The target is a hydrolase from a Planctomycetota bacterium.

Target sequence: MTGPAIVVDFDGTICEHQFPDVGPPKMGVKEALERFRQLGLRIIIHSVRTASYWREAAKQDPSLDPDRQAQLIRNYMAEHQLPFDEILMADKPLAIAYIDDNAIRFEDNWWEITQAIEQHVRVMGGAPQSNARRKT

Starting minibinder sequence: SPEEQEEFRRHAREAREALREAKRTGDPSRLVRLVRRIFGGNPAAIAMFLLAAGLPSPEAKEEMRRLFREKGGKPSAEELVEILMRH

All structures and binding outcomes described here are computational estimates, and none has been measured.

Design 1 introduces Phe68→Tyr/Gly73→Arg into the starting binder. Phe68, in helix 4, rests on target Phe19, while loop residue Gly73 grazes target His17. Predicted binding is essentially unchanged, and the starting sequence remains the incumbent. Tyr68 spreads across target His17, Gln18 and Phe19, and Arg73 finds no lasting partner. The broader aromatic contact brings no net benefit in this pairing.

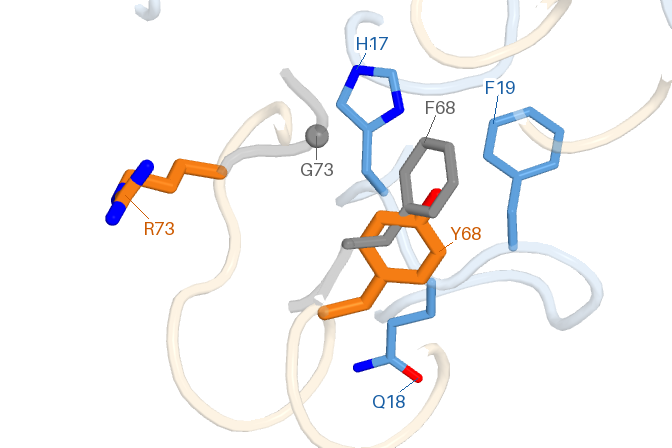
Phe68→Tyr/Gly73→Arg near target His17, Gln18 and Phe19, with old side chains gray, new ones orange and target residues blue. Each close-up shows one of several predicted models, with close polar atoms joined by dashes; the text counts only contacts that most of the models share.

Design 2 carries Glu4→Lys/Gly41→Ala/Phe49→Tyr/Phe68→Ser. Glu4 (helix 1) hydrogen-bonds to target Ser52 near the like-charged Asp91, and loop residue Gly41 brushes target Ile96. Phe49 (helix 3) lies against target Tyr53 and Trp54, and Phe68 against target Phe19. The calculation disfavors the combination. Lys4 and Ala41 make no stable contact, Tyr49 only skims target Trp54, and Ser68 hydrogen-bonds to the target Phe19 backbone. Lost aromatic packing may outweigh that new bond.

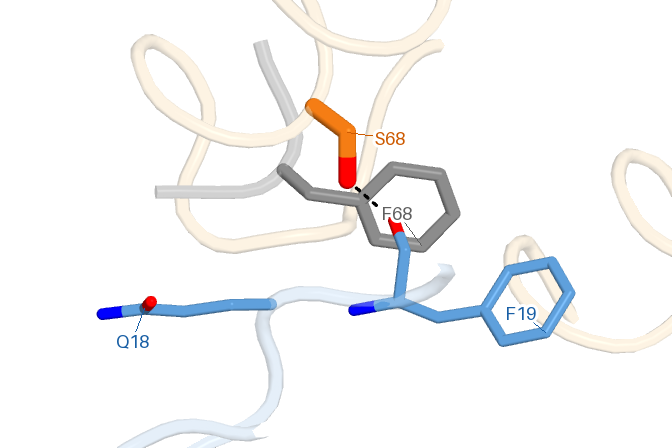
Phe68→Ser beside target Gln18 and Phe19.

Design 3, Phe8→Glu/Phe68→Leu, replaces the helix 1 ring that covers target Tyr53, Glu56 and Ala57, along with the helix 4 ring on target Phe19. Binding is predicted to weaken greatly. No reliable bound arrangement emerges, so contacts cannot explain the result, although a carboxylate near target Glu56 would plausibly be repelled.

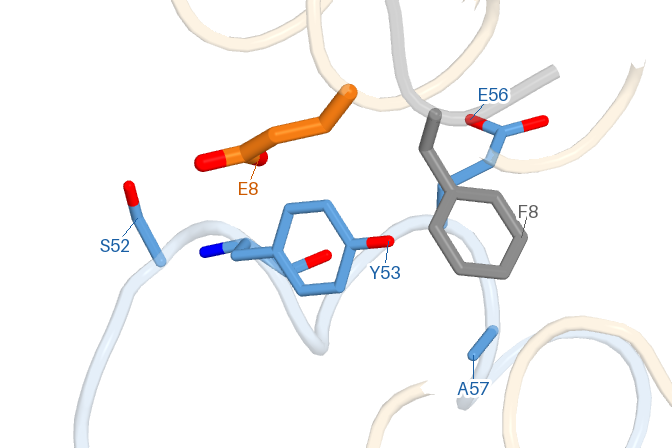
Phe8→Glu with target Ser52, Tyr53, Glu56 and Ala57.

In design 4, Phe8→Ile/Leu51→Val alters the same helix 1 ring and a helix 3 leucine that touches target Pro20. This pair is disfavored by the calculation. The binder's placement is again uncertain, leaving only the general inference that shorter, β-branched side chains reach less far and suit helices less well.

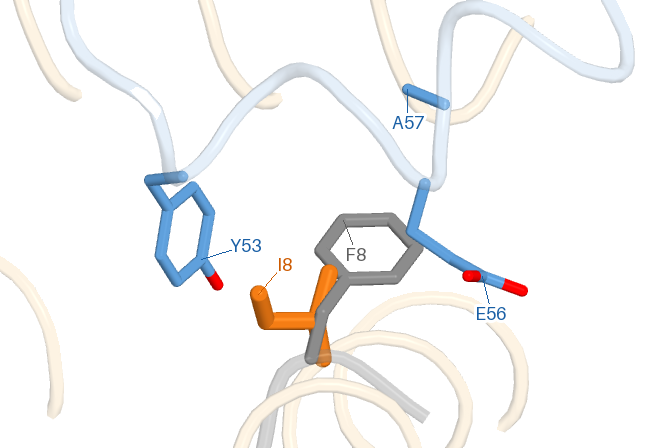
Phe8→Ile with target Tyr53, Glu56 and Ala57.

Design 5 is Glu4→Asn/Phe49→Tyr. Glu4 bonds to target Ser52 close to Asp91, and Phe49 contacts target Tyr53 and Trp54. Weaker binding is predicted. Asn4 hydrogen-bonds to both target Ser52 and Asp91 and touches Tyr53, whereas Tyr49 retains only target Trp54. Since the position 4 contacts look benign, a poorly accommodated hydroxyl at 49 is the likelier cost, though it is not tested alone.

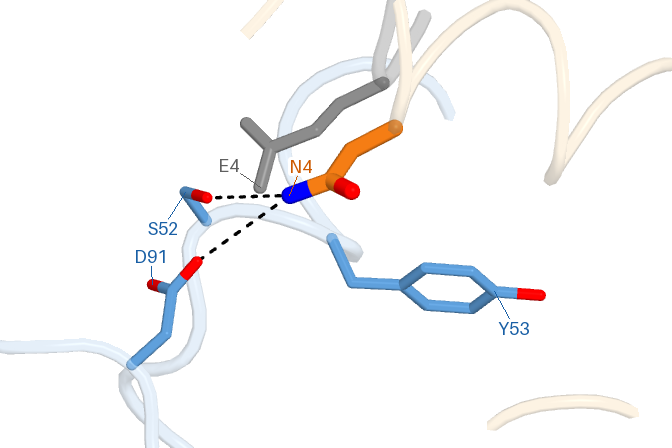
Glu4→Asn with target Ser52, Tyr53 and Asp91.

Design 6 changes two helix 3 alanines through Ala44→Leu/Ala52→Gly. Ala44 touches target Phe19, and Ala52 touches target Trp54. The calculation strongly favors this design, which becomes the incumbent. Leu44 reaches target Asp11 and Val48 as well as Phe19, while Gly52 lightly meets target Ala57, Gln60 and Leu64. Nearby, binder Ala45 gains target Trp54, Leu51 shifts from target Pro20 to Phe19, and Phe49 leaves target Tyr53. Leucine probably fills vacant space and glycine may let the helix settle differently, but their shares cannot be separated.

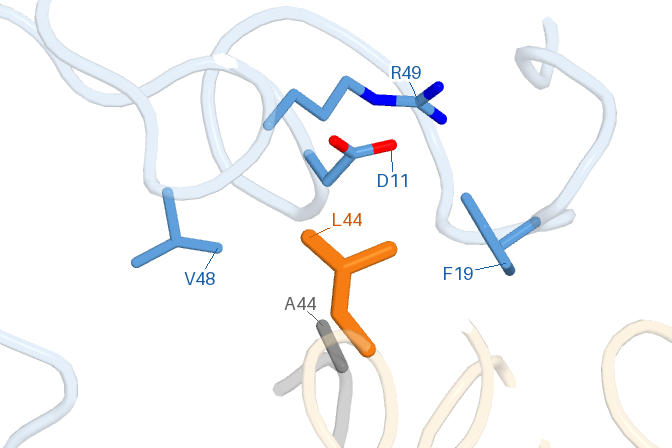
Ala44→Leu among target Asp11, Phe19, Val48 and Arg49.

Design 7 adds Met48→Leu/Lys74→Glu. Met48, in helix 3, lies among target Phe19, Arg49 and Trp54, and loop residue Lys74 grazes target His17. The mutations are predicted to weaken binding. Leu48 keeps both aromatic partners but trades target Arg49 for Val48, and binder Ala45 loses target Trp54. A flexible, unbranched methionine may fit this space better.

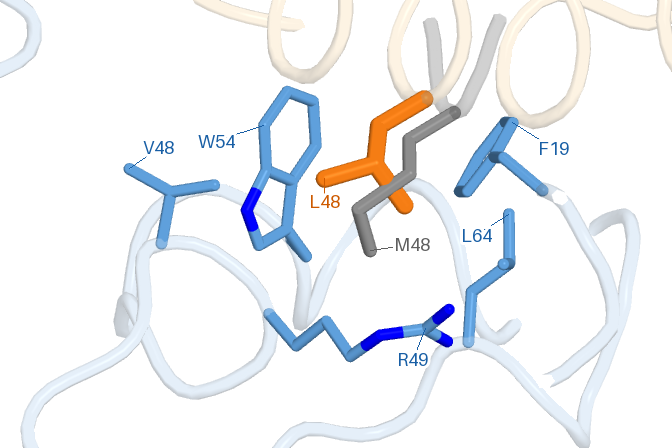
Met48→Leu with target Phe19, Val48, Arg49, Trp54 and Leu64.

Design 8, Glu4→Asp/Leu44→Phe, shortens the acid bonded to target Ser52 and enlarges the residue against target Asp11, Phe19 and Val48. It is disfavored by the calculation. Asp4 keeps the hydrogen bond but remains near the negative charge of target Asp91. Phe44 retains leucine's partners and adds target Arg49, while binder Ala45 loses target Trp54, suggesting that the rigid ring displaces helix 3.

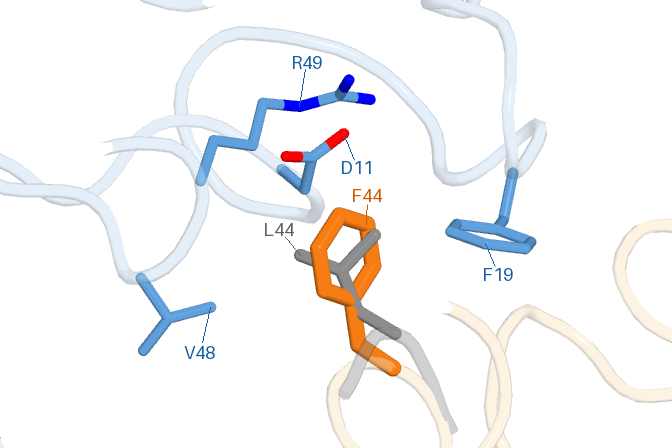
Leu44→Phe among target Asp11, Phe19, Val48 and Arg49.

Design 9 combines Phe39→Tyr/Leu44→Met/Ala47→Tyr/Arg69→Tyr. Phe39 (helix 2) contacts target Tyr53 and Leu94, Leu44 and Ala47 (helix 3) share target Phe19, and Arg69 (helix 4) meets target Gln18. The calculation shows no clear preference, and the incumbent stays. Tyr39 hydrogen-bonds to target Tyr53, Met44 exchanges target Val48 for His17, Tyr47 extends to target Pro20, and Tyr69 keeps target Gln18. Any gains may be offset in helix 1, where Glu4 and His11 lose their hydrogen bonds to target Ser52 and Tyr53.

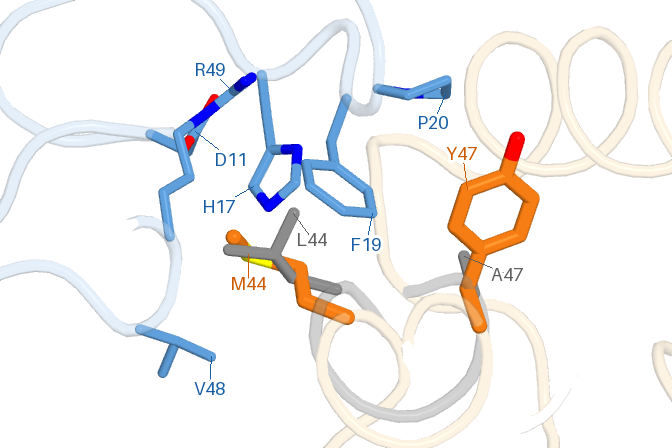
Leu44→Met/Ala47→Tyr with target Asp11, His17, Phe19, Pro20, Val48 and Arg49.

In design 10, Ala47→Trp/Phe68→Tyr changes two neighbors of target Phe19, the latter also touching target Gln18. Binding is predicted to strengthen, and both mutations are carried forward. Trp47 covers target Phe19 and Pro20 and hydrogen-bonds to the Phe19 backbone. Tyr68 adds packing and a hydrogen bond to target His17. Rings bearing a hydrogen-bond donor appear to suit this target loop's mix of polar and nonpolar groups. Tryptophan may matter more, as Tyr68 also appears in the neutral design 1.

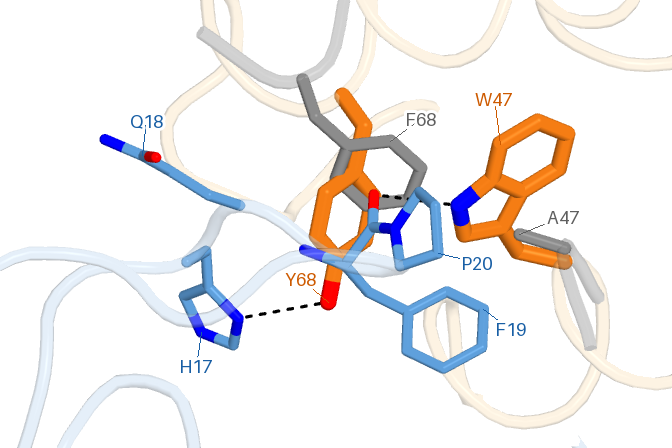
Ala47→Trp/Phe68→Tyr along target His17, Gln18, Phe19 and Pro20.

Design 11 introduces Glu7→Met/Arg36→Leu/Phe39→Met/Asn42→Met. Glu7 (helix 1) and Asn42 (a loop) only brush target Tyr53 and Val48, respectively. In helix 2, Arg36 has no regular partner and Phe39 contacts target Tyr53 and Leu94. The set is favored by the calculation and becomes the incumbent. Met7 settles on target Tyr53, Met39 adds target Trp54, and Met42 lies against target Val48, Leu94 and Ala95, while Leu36 stays unengaged. Binder Gly40 also forms a main-chain hydrogen bond with target Ile96. Wider nonpolar burial is a likely explanation, though no single mutation can be credited.

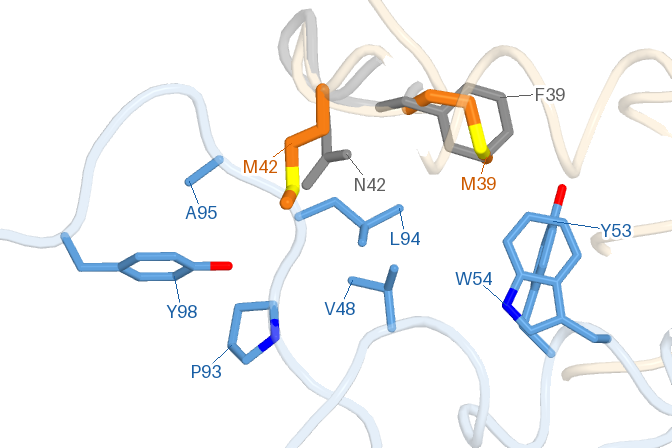
Phe39→Met/Asn42→Met with target Val48, Tyr53, Trp54, Leu94 and Ala95.

Design 12 is Met48→Phe/Arg69→Leu. Met48 now sits among target Phe19, Val48, Arg49 and Trp54, and Arg69 rests on target Gln18. The prediction is for weaker binding. Phe48 gives up target Val48 and reaches target Leu64 and Gln69, while binder Leu69 makes only glancing contacts. Binder Leu51 loses target Phe19 and Tyr68 loses target His17, so the bulkier ring may unsettle its neighbors.

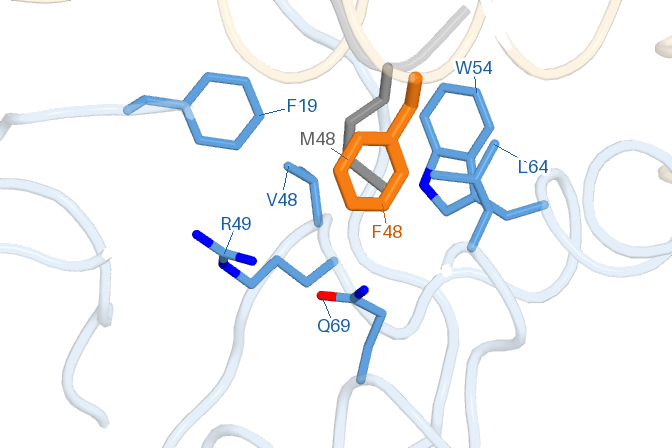
Met48→Phe with target Phe19, Val48, Arg49, Trp54, Leu64 and Gln69.

Design 13, Met39→Phe/Met42→Asp, replaces one methionine on target Tyr53, Trp54 and Leu94 and another on target Val48, Leu94 and Ala95. The calculation disfavors the change. Phe39 misses target Trp54, and Asp42 holds no persistent contact. A short, charged side chain is probably ill suited to this nonpolar patch, and the result supports a role for at least one of these methionines.

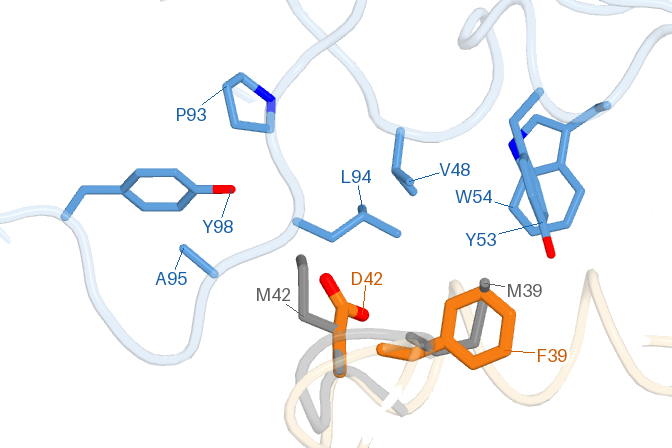
Met39→Phe/Met42→Asp with target Val48, Tyr53, Trp54, Leu94 and Ala95.

Design 14 carries Gln5→Arg/Trp47→Phe. Gln5, in helix 1, lies against target Glu56, and Trp47 covers target Phe19 and Pro20. Predicted binding stays about level, so the incumbent is kept. Both new residues preserve the packing, but Phe47 cannot hydrogen-bond to the target backbone. Aromatic coverage may therefore matter more than that bond, unless Arg5 compensates.

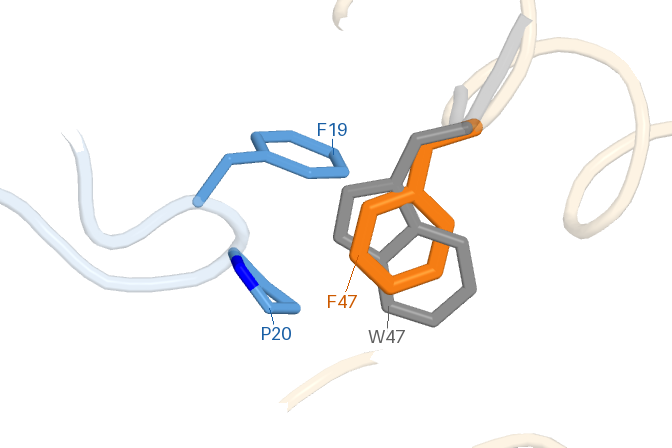
Trp47→Phe beside target Phe19 and Pro20.

In design 15, the mutations are Arg9→Leu/Gly73→Pro. Arg9, in helix 1, forms a salt bridge with target Glu56 near the like-charged Lys59, and Gly73 skims target His17. Binding is predicted to weaken sharply. Leu9 still touches target Glu56 but cannot pair with its charge, and Pro73 meets target His17. Binder Gly40 loses its bond to target Ile96, and Ala45 leaves target Leu94. The missing salt bridge, a loop constrained by proline, or both could be responsible.

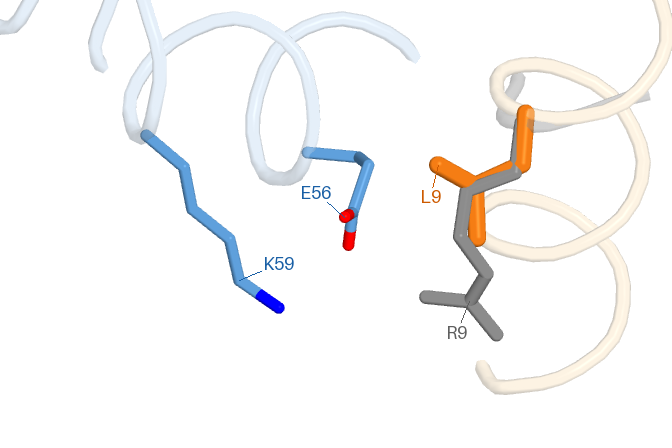
Arg9→Leu beside target Glu56 and Lys59.

Design 16 applies Leu44→Ile/Gly52→Val to helix 3. Leu44 contacts target Asp11, Phe19 and Val48, while Gly52 lies just within reach of target Ala57, Gln60 and Leu64. The pair is strongly disfavored by the calculation. Ile44 loses target Phe19, and Val52 presses against target Trp54, Ala57 and Leu64. Binder Trp47 and Met48 lose target Pro20 and Arg49, respectively. Added bulk at 52 and β-branching at both sites may disturb the seating of the helix.

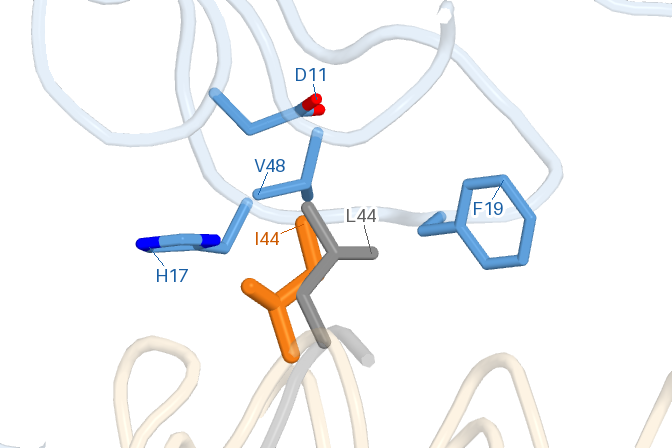
Leu44→Ile among target Asp11, His17, Phe19 and Val48.

Design 17 is Phe8→Ile/Gly72→Arg. Phe8 spans target Tyr53, Trp54, Glu56 and Ala57, and loop residue Gly72 grazes target His17. Much weaker binding is predicted. Ile8 keeps only target Tyr53 and Glu56, and binder Glu4 and His11 lose their hydrogen bonds. Arg72 forms a salt bridge with target Asp108 but approaches target Lys26. Together with designs 3 and 4, this suggests that the Phe8 ring anchors helix 1, although it is never mutated alone.

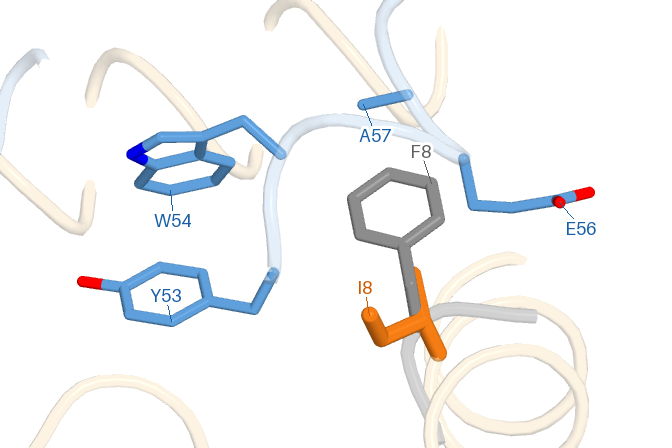
Phe8→Ile with target Tyr53, Trp54, Glu56 and Ala57.

Design 18 combines Glu4→Asn/Leu51→His/Arg65→His/Gly72→Leu. Glu4 bonds to target Ser52, Leu51 rests on target Phe19, and Gly72 brushes target His17. Arg65, in helix 4, touches target Pro20 and pairs with the charge of target Asp21. The calculation disfavors this design. Asn4 adds a bond to target Asp91, His51 leaves target Phe19, His65 replaces the salt bridge with a hydrogen bond, and Leu72 stays marginal. Binder Tyr68 also loses target His17 and Gln18, so a looser hold on that target loop is the probable cost.

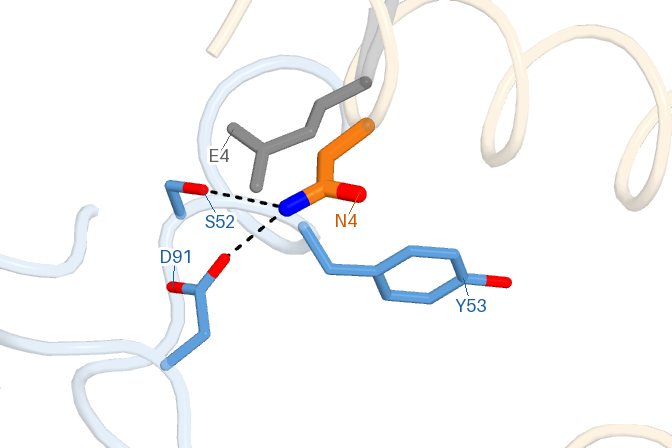
Glu4→Asn near target Ser52, Tyr53 and Asp91.

Design 19 introduces Met39→Tyr/Ala45→Phe/Phe49→Tyr/Tyr68→Trp. Met39 contacts target Tyr53, Trp54 and Leu94, Ala45 (helix 3) target Leu94, and Phe49 target Trp54, while Tyr68 lies along target His17 to Phe19. These mutations are predicted to weaken binding greatly. The complex cannot be modelled with confidence, so contacts offer no explanation. Every substitution adds bulk, which makes crowding plausible.

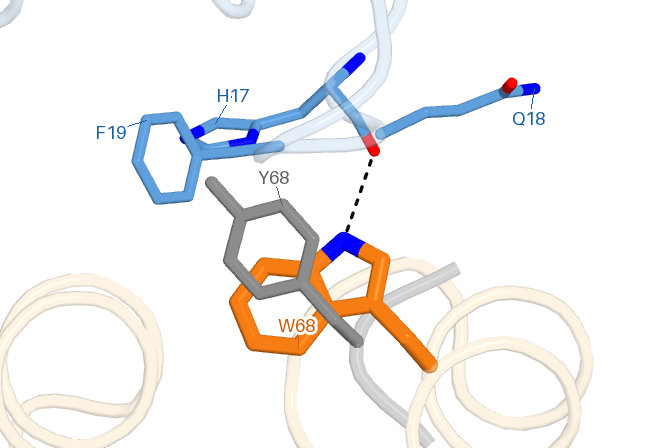
Tyr68→Trp beside target His17, Gln18 and Phe19.

The best design overall is design 11, which the calculation strongly favors over the start and whose interface is predicted with confidence. It carries Glu7→Met/Arg36→Leu/Phe39→Met/Asn42→Met/Ala44→Leu/Ala47→Trp/Ala52→Gly/Phe68→Tyr.

Final sequence: SPEEQEMFRRHAREAREALREAKRTGDPSRLVRLVLRIMGGMPLAIWMFLLGAGLPSPEAKEEMRRLYREKGGKPSAEELVEILMRH

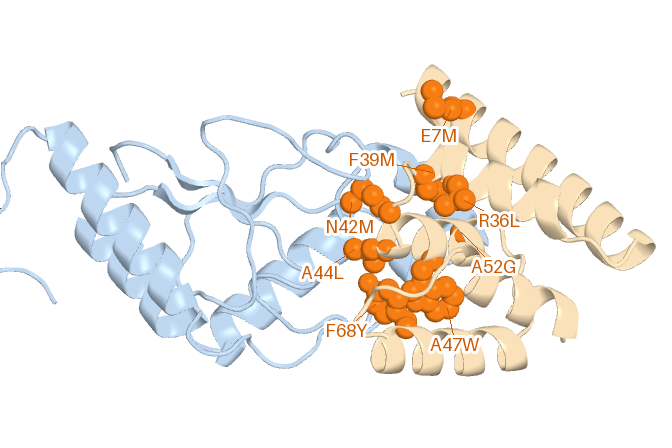
The final complex, with the target pale blue, the binder pale orange and side chains that differ from the start as orange spheres.

The predictions favor a binder that covers the target's Phe19 loop, its Tyr53–Trp54 helix and its Val48/Leu94/Ala95 patch with closely fitted, largely nonpolar side chains. At the loop, they favor leucine at binder position 44 (methionine may be tolerated), an aromatic ring at 47, methionine at 48, leucine at 51 and tyrosine at 68, with Arg65 pairing with target Asp21. At the helix, they favor binder Phe8 and Phe49, supported by Met7, His11 and a salt bridge from Arg9 to target Glu56. Flexible methionines at binder positions 39 and 42 extend the interface over the nonpolar patch, and glycine at 52 appears to leave helix 3 room to settle.

Because mutations are always tested in groups, these preferences are inferences. The predictions argue against removing the ring at binder position 8 or 68, giving up either salt bridge, or placing an acid at 42, tyrosine at 49, phenylalanine at 44 or 48, or β-branched residues on the contact face of helix 3.